Researcher: A histidine on a strand, with helices and a loop nearby, marks this site on a polymerase nucleotidyl transferase domain-containing protein from the DPANN group.

The target is: MKTEIEIIKLFIREKKPKTIREISRALEKDYKIIHTAVQLLVNKSIIITETIGSSTLCRLSNNYGIEVYTAESERREKILQNKNIEQINKEINTKIKTSFYILLLFGSYAKNKQTKNSDIDLIFISNEKDFENKVSDIINLIPLKVHALTFTEEEFIRMKNNKELNIVKEGIENNIILYDIEGYYRIKNA

The starting nanobody, numbered sequentially rather than by an antibody scheme, is: QVQLVESGGGLVQAGGSLRLSCAASGITDGIDMMGWYRQAPGKERELVAGIMLKNGFMYYADSVKGRFTISRDNAKNTVYLQMNSLKPEDTAVYYCAALDIEDDGDYYWGQGTQVTVSS

In silico complex, binder last:
Amino acid sequence: MKTEIEIIKLFIREKKPKTIREISRALEKDYKIIHTAVQLLVNKSIIITETIGSSTLCRLSNNYGIEVYTAESERREKILQNKNIEQINKEINTKIKTSFYILLLFGSYAKNKQTKNSDIDLIFISNEKDFENKVSDIINLIPLKVHALTFTEEEFIRMKNNKELNIVKEGIENNIILYDIEGYYRIKNA
Amino acid sequence: QVQLVESGGGLVQAGGSLRLSCAASGITDGIDMMGWYRQAPGKERELVAGIMLKNGFMYYADSVKGRFTISRDNAKNTVYLQMNSLKPEDTAVYYCAALDIEDDGDYYWGQGTQVTVSS
């Protein structure tokens, strides 16, 4: 696994700009190794740097590519080791009878703060007709505590762009993409 | 146009409870969400709790989860916030809000009600 992917995962989790020293500490890797990996990501326009005083701050750009999608895929594979999340994802994928949706896990599970009694919080984004009812029919058959929100793409984008904090913005801040990584990044930047 | 009227704020000792009410009037047909925000001096306004009117889905900020309960009286277009186990850090002006998702920037706000939690 490349250090570049670990840096990207860090910025997906912790979106605030960071110095190379802060990245080095967070990933417990040598400063020179992190510096080299950051330069590779800057050359690919995946990381943007800004110098403020004597400090250089790094952040994730809006120019996403294969490295970002690889990082998200690895984050998804890790959460799917949880049997309950894997079961839900499998039930939805097999029973929803469409490929035109985005599925996000958010809330305590996405933050790795879940307990035995935590609800599984989901956001679906789809323009499919009657999609909310299809989701409800599937979710109601699963013997787990699942809360699902359903939005069209337009609804999601409008809430994302609102000045005030809302549940969509909280979901954007802390999520794991269970289905359609590329679709998510398209609407996230819309 | 929607008008929101809050009530129920006040002074309470830490560990105590308050119940906030927000009555909505006017043209409410386009409202997708109602909820509560709060703002402490010198801080940004933050979401406390909300309810999606279409399906009743309720959501809470992490800082209040398990202590606060949002609820709705469907017949009266009224939303409540039951605040239990109050802490000094809950001290803020609490605003009722309503959102029409289809028009960016069309949050409707109440005038706010002060909640003060003494230690």
């Amino acid at each position: 696994m490349k250090t570049e992917i670990e840096i990207i995962k860090l910025f997906i989790r912790e979106k605030k700009p960071k110095t190379i020293r802060e990245i080095s500490r967070a990933l417990e890797k040598d400063y020179k190794i992190i510096h080299t990996a950051v330069q590779l990501l800057v050359n690919k326009s995946i990381i943007i740097t800004e110098t403020i005083g004597s400090s250089t701050l790094c952040r994730l750009s809006n120019n996403y590519g294969i490295e970002v999608y690889t990082a998200e895929s690895e984050r998804r594979e890790k959460i799917l080791q949880n049997k309950n999340i894997e079961q839900i994802n499998k039930e939805i994928n097999t029973k929803i009878k469409t490929s035109f949706y985005i599925l996000l896990l958010f809330g305590s599970y996405a933050k790795n703060k879940q307990t035995k009694n935590s609800d599984i919080d989901l956001i679906f984004i789809s323009n499919e007709k009657d999609f909310e009812n299809k989701v409800s029919d599937i979710i109601n058959l699963i013997p787990l505590k699942v809360h699902a929100l359903t939005f069209t793409e337009e609804e999601f984008i409008r809430m994302k762009n609102n000045k005030e904090l809302n549940i969509v913005k909280e979901g954007i801040e802390n999520n794991i993409i269970l289905y359609d990584i590329e679709g998510y990044y398209r609407i996230k930047n819309a | 146009q929607v008008q929101l009227v809050e009530s129920g704020g006040g002074l309470v000792q830490a560990g105590g409870s308050l119940r906030l009410s927000c009555a909505a009037s006017g043209i409410t047909d386009g409202i997708d969400m109602m909820g509560w925000y709060r703002q402490a001096p010198g801080k940004e306004r933050e979401l406390v709790a909300g309810i999606m009117l279409k399906n009743g889905f309720m959501y809470y900020a992490d800082s209040v989860k398990g202590r606060f309960t949002i609820s709705r009286d469907n017949a009266k277009n009224t939303v409540y916030l039951q605040m239990n186990s109050l802490k000094p850090e809950d001290t803020a002006v609490y605003y009722c809000a309503a959102l029409d998702i289809e028009d960016d920037g069309d949050y409707y706000w109440g005038q706010g009600t002060q909640v003060t939690v003494s230690s």

Modeller: The structures and binding effects here are predictions, so experiments might show something different. Each variant is compared with the baseline, the best design so far.

Researcher: In the binder's CDR3, G105 only grazes target N162. Does G105->L make the binder less sticky?

Modeller: Yes, it is predicted to be far less sticky. The variant has no reliable pose, so there are no contacts to explain why.

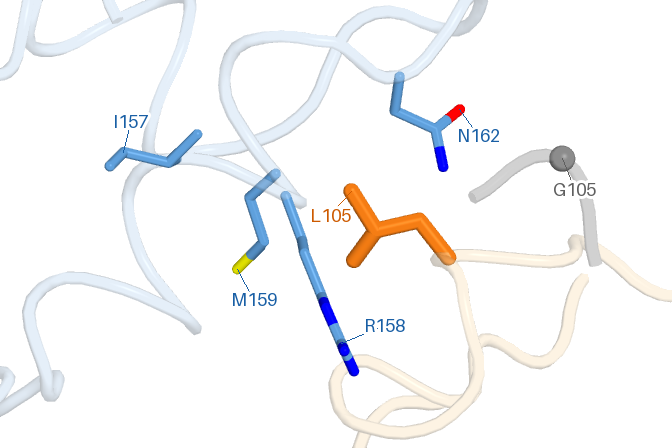
G105->L overlaid on the baseline pose near target I157, R158, M159 and N162, with the old residue gray, the new one orange and the target blue. These views use one predicted model apiece and draw its polar contacts as dashes; the text follows the consensus of the predictions, so the two can differ.

Researcher: Binder F57, in CDR2, rests on target H147 and L149. In CDR3, L99 brushes target M159 and N162, and Y107 lies against N162 and E164. Would F57->Y + L99->S + Y107->F leave binding unaffected?

Modeller: No, predicted binding drops sharply. The binder's placement becomes uncertain, and no single mutation can take the blame.

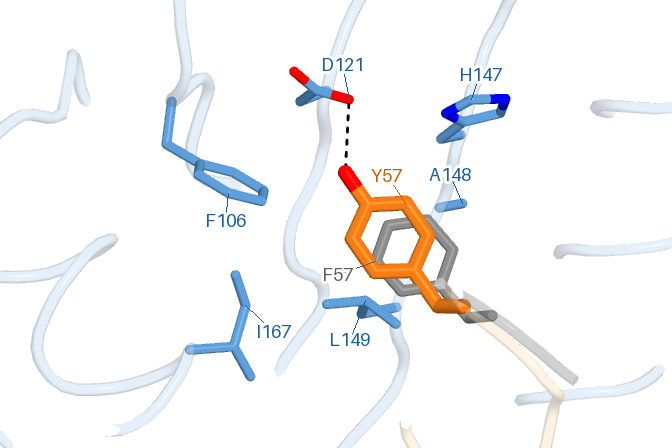
F57->Y among target F106, D121, H147, L149 and I167.

Researcher: Before I order F57->W + Y107->I, which replaces those same two contacting rings, does it hurt binding?

Modeller: Yes, modelled binding suffers badly, with no dependable pose. Tryptophan may be too bulky, or the tyrosine may be missed.

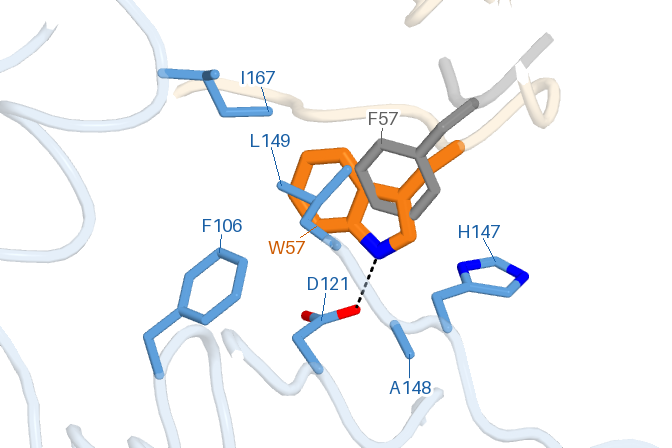
F57->W among target F106, D121, H147, L149 and I167.

Researcher: Is F57->E, putting an acid where the ring meets target H147 and L149, an upgrade?

Modeller: No, it is a large predicted downgrade. No clear binding mode emerges, plausibly because a carboxylate is costly to bury and covers these strand residues poorly.

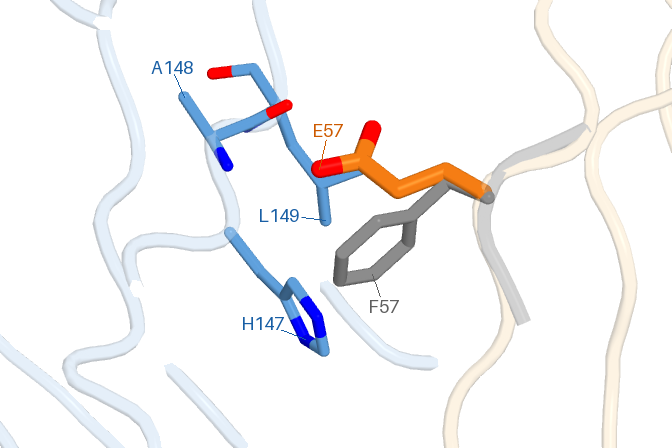
F57->E overlaid on the baseline pose beside target H147, A148 and L149.

Researcher: Binder M33, in CDR1, makes only glancing contact with target M159. Does M33->A improve affinity?

Modeller: No, computed affinity drops steeply, and the pose is unresolved. So faint a contact hardly explains that, though methionine might support the binder's own loops.

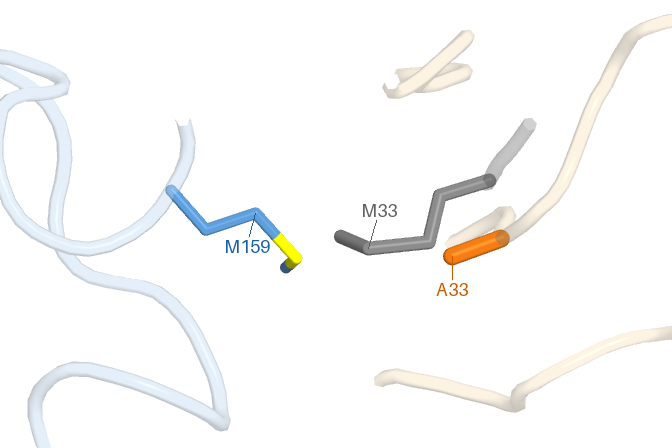
M33->A near target M159.

Researcher: Back at the ring on target H147 and L149, does F57->D bind more tightly than the baseline?

Modeller: No, it is expected to bind much less tightly. As with glutamate, no convincing pose remains, suggesting that negative charge is a poor substitute for a ring here.

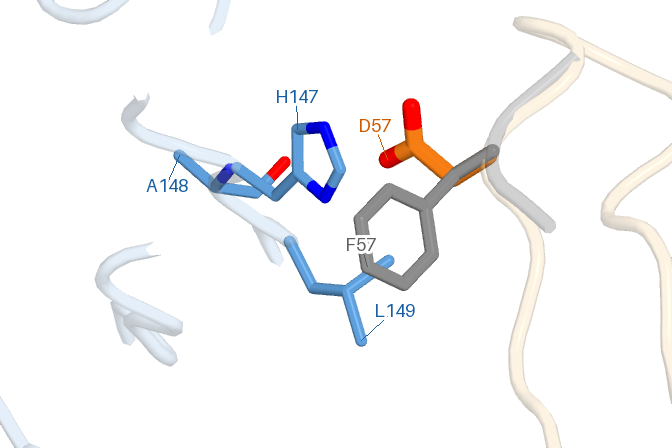
F57->D overlaid on the baseline pose beside target H147, A148 and L149.

Researcher: Binder N55, in CDR2, hydrogen-bonds to target E132. With N55->Q, does the binder become less sticky?

Modeller: No, it is predicted to become stickier, and Q55 enters the baseline. The longer amide gives up that bond and lightly touches target A148 and L149, while binder M52 gains contact with target F151. The benefit may come from CDR2 settling differently against the strand.

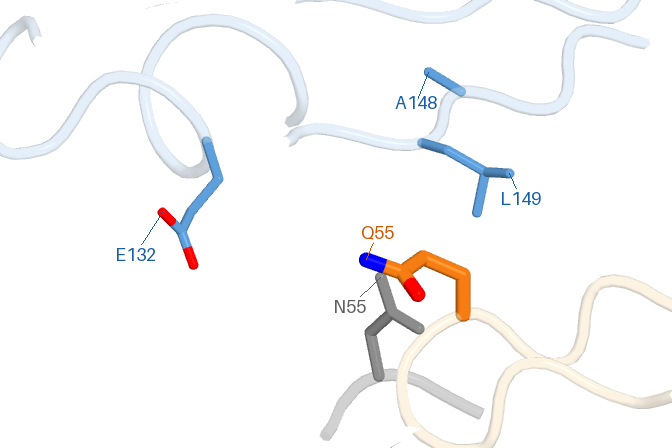
N55->Q with target E132, A148 and L149.

Researcher: In CDR3, I101 sits against target E155 and M159, while binder D106 has no lasting contact. Is it true that I101->Y + D106->Y leaves binding unaffected?

Modeller: No, computed binding falls a long way, and the binder cannot be placed reliably. Tyrosine at 101 might crowd the target helix, but the two mutations are not separated.

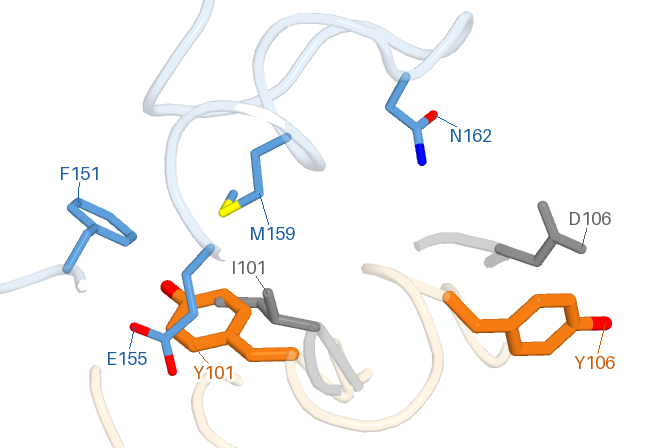
I101->Y + D106->Y with target F151, E155, M159 and N162.

Researcher: Binder Y59, in CDR2, leans on target I167. Before Y59->I goes on the order sheet, does it hurt binding?

Modeller: Yes, predicted binding suffers greatly, with no settled pose. Hydrophobicity alone seems insufficient, and the ring's reach or flat face probably matters.

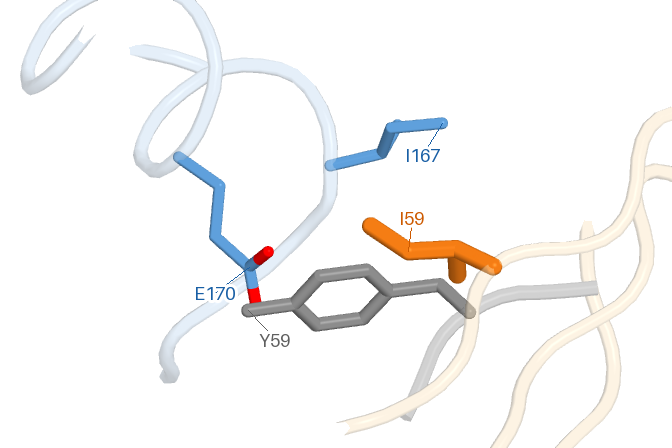
Y59->I near target I167 and E170.

Researcher: Binder F57 now touches target F106 as well as H147 and L149. Is F57->I an upgrade over the baseline?

Modeller: No, it is a predicted downgrade. Isoleucine keeps H147 and L149 but loses F106, suggesting that it suits the surface chemically but covers too little of it.

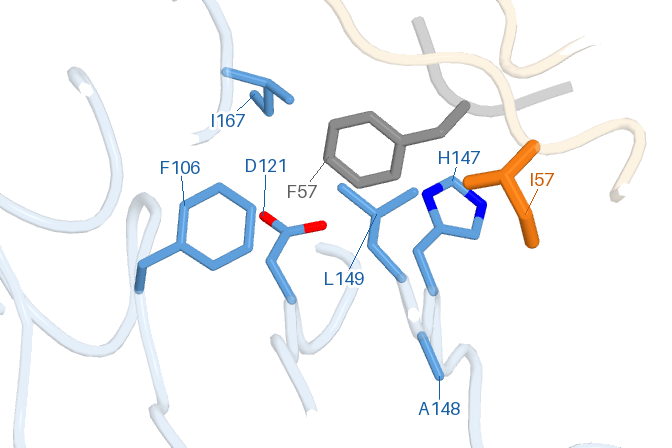
F57->I among target F106, D121, H147, L149 and I167.

Researcher: In CDR3, E102 sits near the like-charged target E155 and makes a backbone hydrogen bond with R158. Binder G105 makes one with target N162, and binder Y107 still meets N162 and E164. Does E102->S + G105->T + Y107->R improve affinity?

Modeller: No, modelled affinity drops heavily, leaving no trustworthy pose. Every variant replacing Y107 has fared badly, which hints that it matters, but each also carries other mutations.

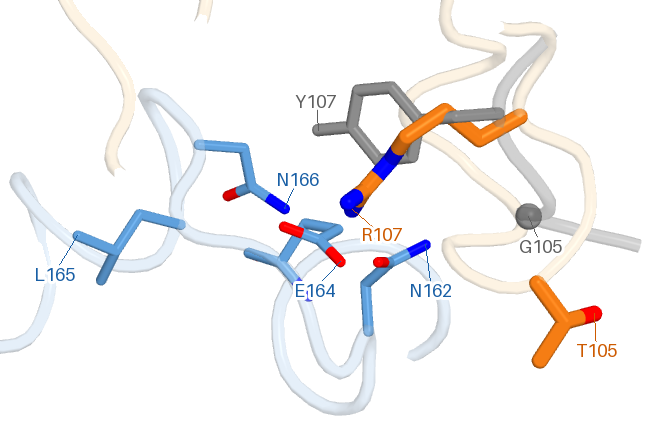
G105->T + Y107->R overlaid on the baseline pose by target N162, E164, L165 and N166.

Researcher: Take F57->Y alone, at the ring touching target F106, H147 and L149. Does it bind more tightly than the baseline?

Modeller: Yes, it is predicted to bind more tightly, and Y57 is kept. It holds H147 and L149 and trades F106 for target D121 and I167. Tyrosine probably preserves the aromatic packing while offering the aspartate a hydroxyl. Its earlier loss may therefore reflect the accompanying mutations or the absence of Q55.

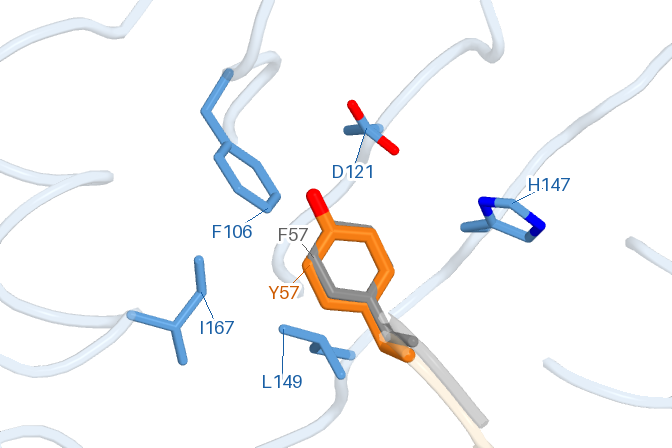
F57->Y with target F106, D121, H147, L149 and I167.

Researcher: In CDR3, D100 has no persistent contact and D103 just skims target R158. Does D100->R + D103->P make the binder less sticky?

Modeller: No, it is modelled as stickier, and both are carried forward. P103 takes over from binder E102 in making a backbone hydrogen bond with R158, while R100 finds no steady partner. Binder D62 regains a salt bridge with target K111, although E102 now also approaches the acidic target E154. Proline may stiffen the loop, or shedding negative charge may suit this acidic area, but neither mutation is isolated.

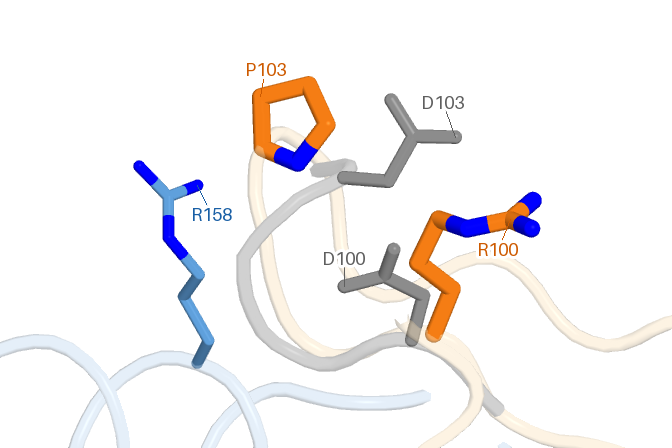
D100->R + D103->P with target R158.

Researcher: Binder D29, in CDR1, has no stable target contact, and G105 retains its backbone bond with target N162. Would D29->S + G105->L leave binding unaffected?

Modeller: No, predicted binding drops sharply. S29 still has no partner, and L105 exchanges the hydrogen bond for packing against target R158, M159 and N162. Binder L47 gains contact with target N166, and binder E102 no longer sits by E154. The lost bond may cost something, but these contacts do not explain so large a fall.

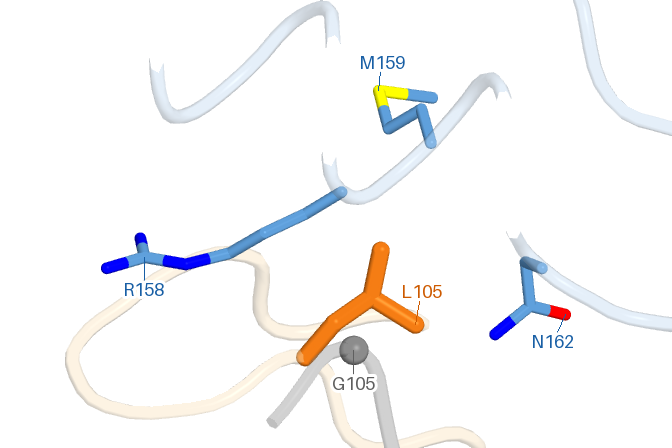
G105->L with target R158, M159 and N162.

Researcher: Binder L99 now presses on target M159, binder E102 lies against E155 and near E154, and G105 bonds with N162. Before I order L99->M + E102->S + G105->L, does it hurt binding?

Modeller: No, it is predicted to help, and all three join the baseline. M99 stays on M159, S102 hydrogen-bonds to target E155 and R158, and L105 covers R158, M159 and N162. Replacing charge repulsion with hydrogen bonds is a plausible reason. However, S102 and L105 each appear in losing variants too, so the credit belongs to the combination.

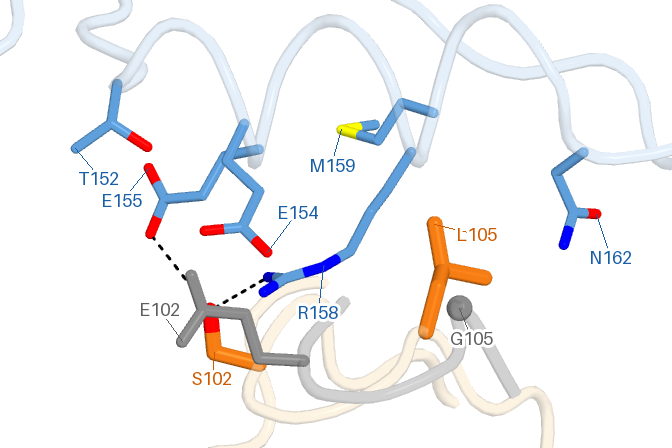
E102->S + G105->L with target E154, E155, R158, M159 and N162.

Researcher: Which design is best overall?

Modeller: The one carrying N55->Q + F57->Y + L99->M + D100->R + E102->S + D103->P + G105->L. It is predicted to bind far better than the start, with a confidently modelled interface.

Its sequence is: QVQLVESGGGLVQAGGSLRLSCAASGITDGIDMMGWYRQAPGKERELVAGIMLKQGYMYYADSVKGRFTISRDNAKNTVYLQMNSLKPEDTAVYYCAAMRISPDLDYYWGQGTQVTVSS

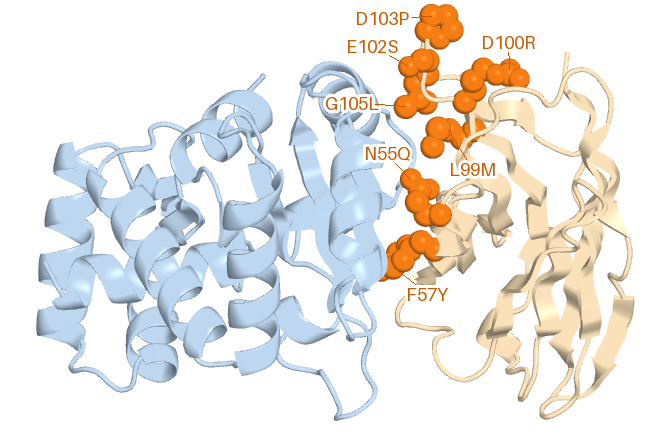
The final complex, with the target pale blue, the binder pale orange and the mutated side chains as orange spheres.

Researcher: What does this target want from a binder?

Modeller: The predictions favor aromatic and hydrophobic CDR2 side chains over the target's strands. Tyrosine does best of those tried at 57, in the final design contacting target F106, H147, L149 and I167 and hydrogen-bonding to D121. Binder M52 and Y59 also cover I167, and Q55 rests on L149.

Along the helix bearing target E155, R158 and M159, they favor a less acidic CDR3, combining nonpolar M99, I101 and L105 with hydrogen bonds from S102 and the P103 backbone. Target E164 meets binder Y107 and W109 and forms a salt bridge with R45, while binder Y37 bonds to the target L165 backbone. Binder K54 and D62 pair with target E132 and K111, respectively.

The predictions argue against acids or isoleucine at binder position 57, isoleucine at 59, alanine at 33 and, less certainly, replacing I101 or Y107. Leucine at 105 is favored only in the variant that also has M99 and S102.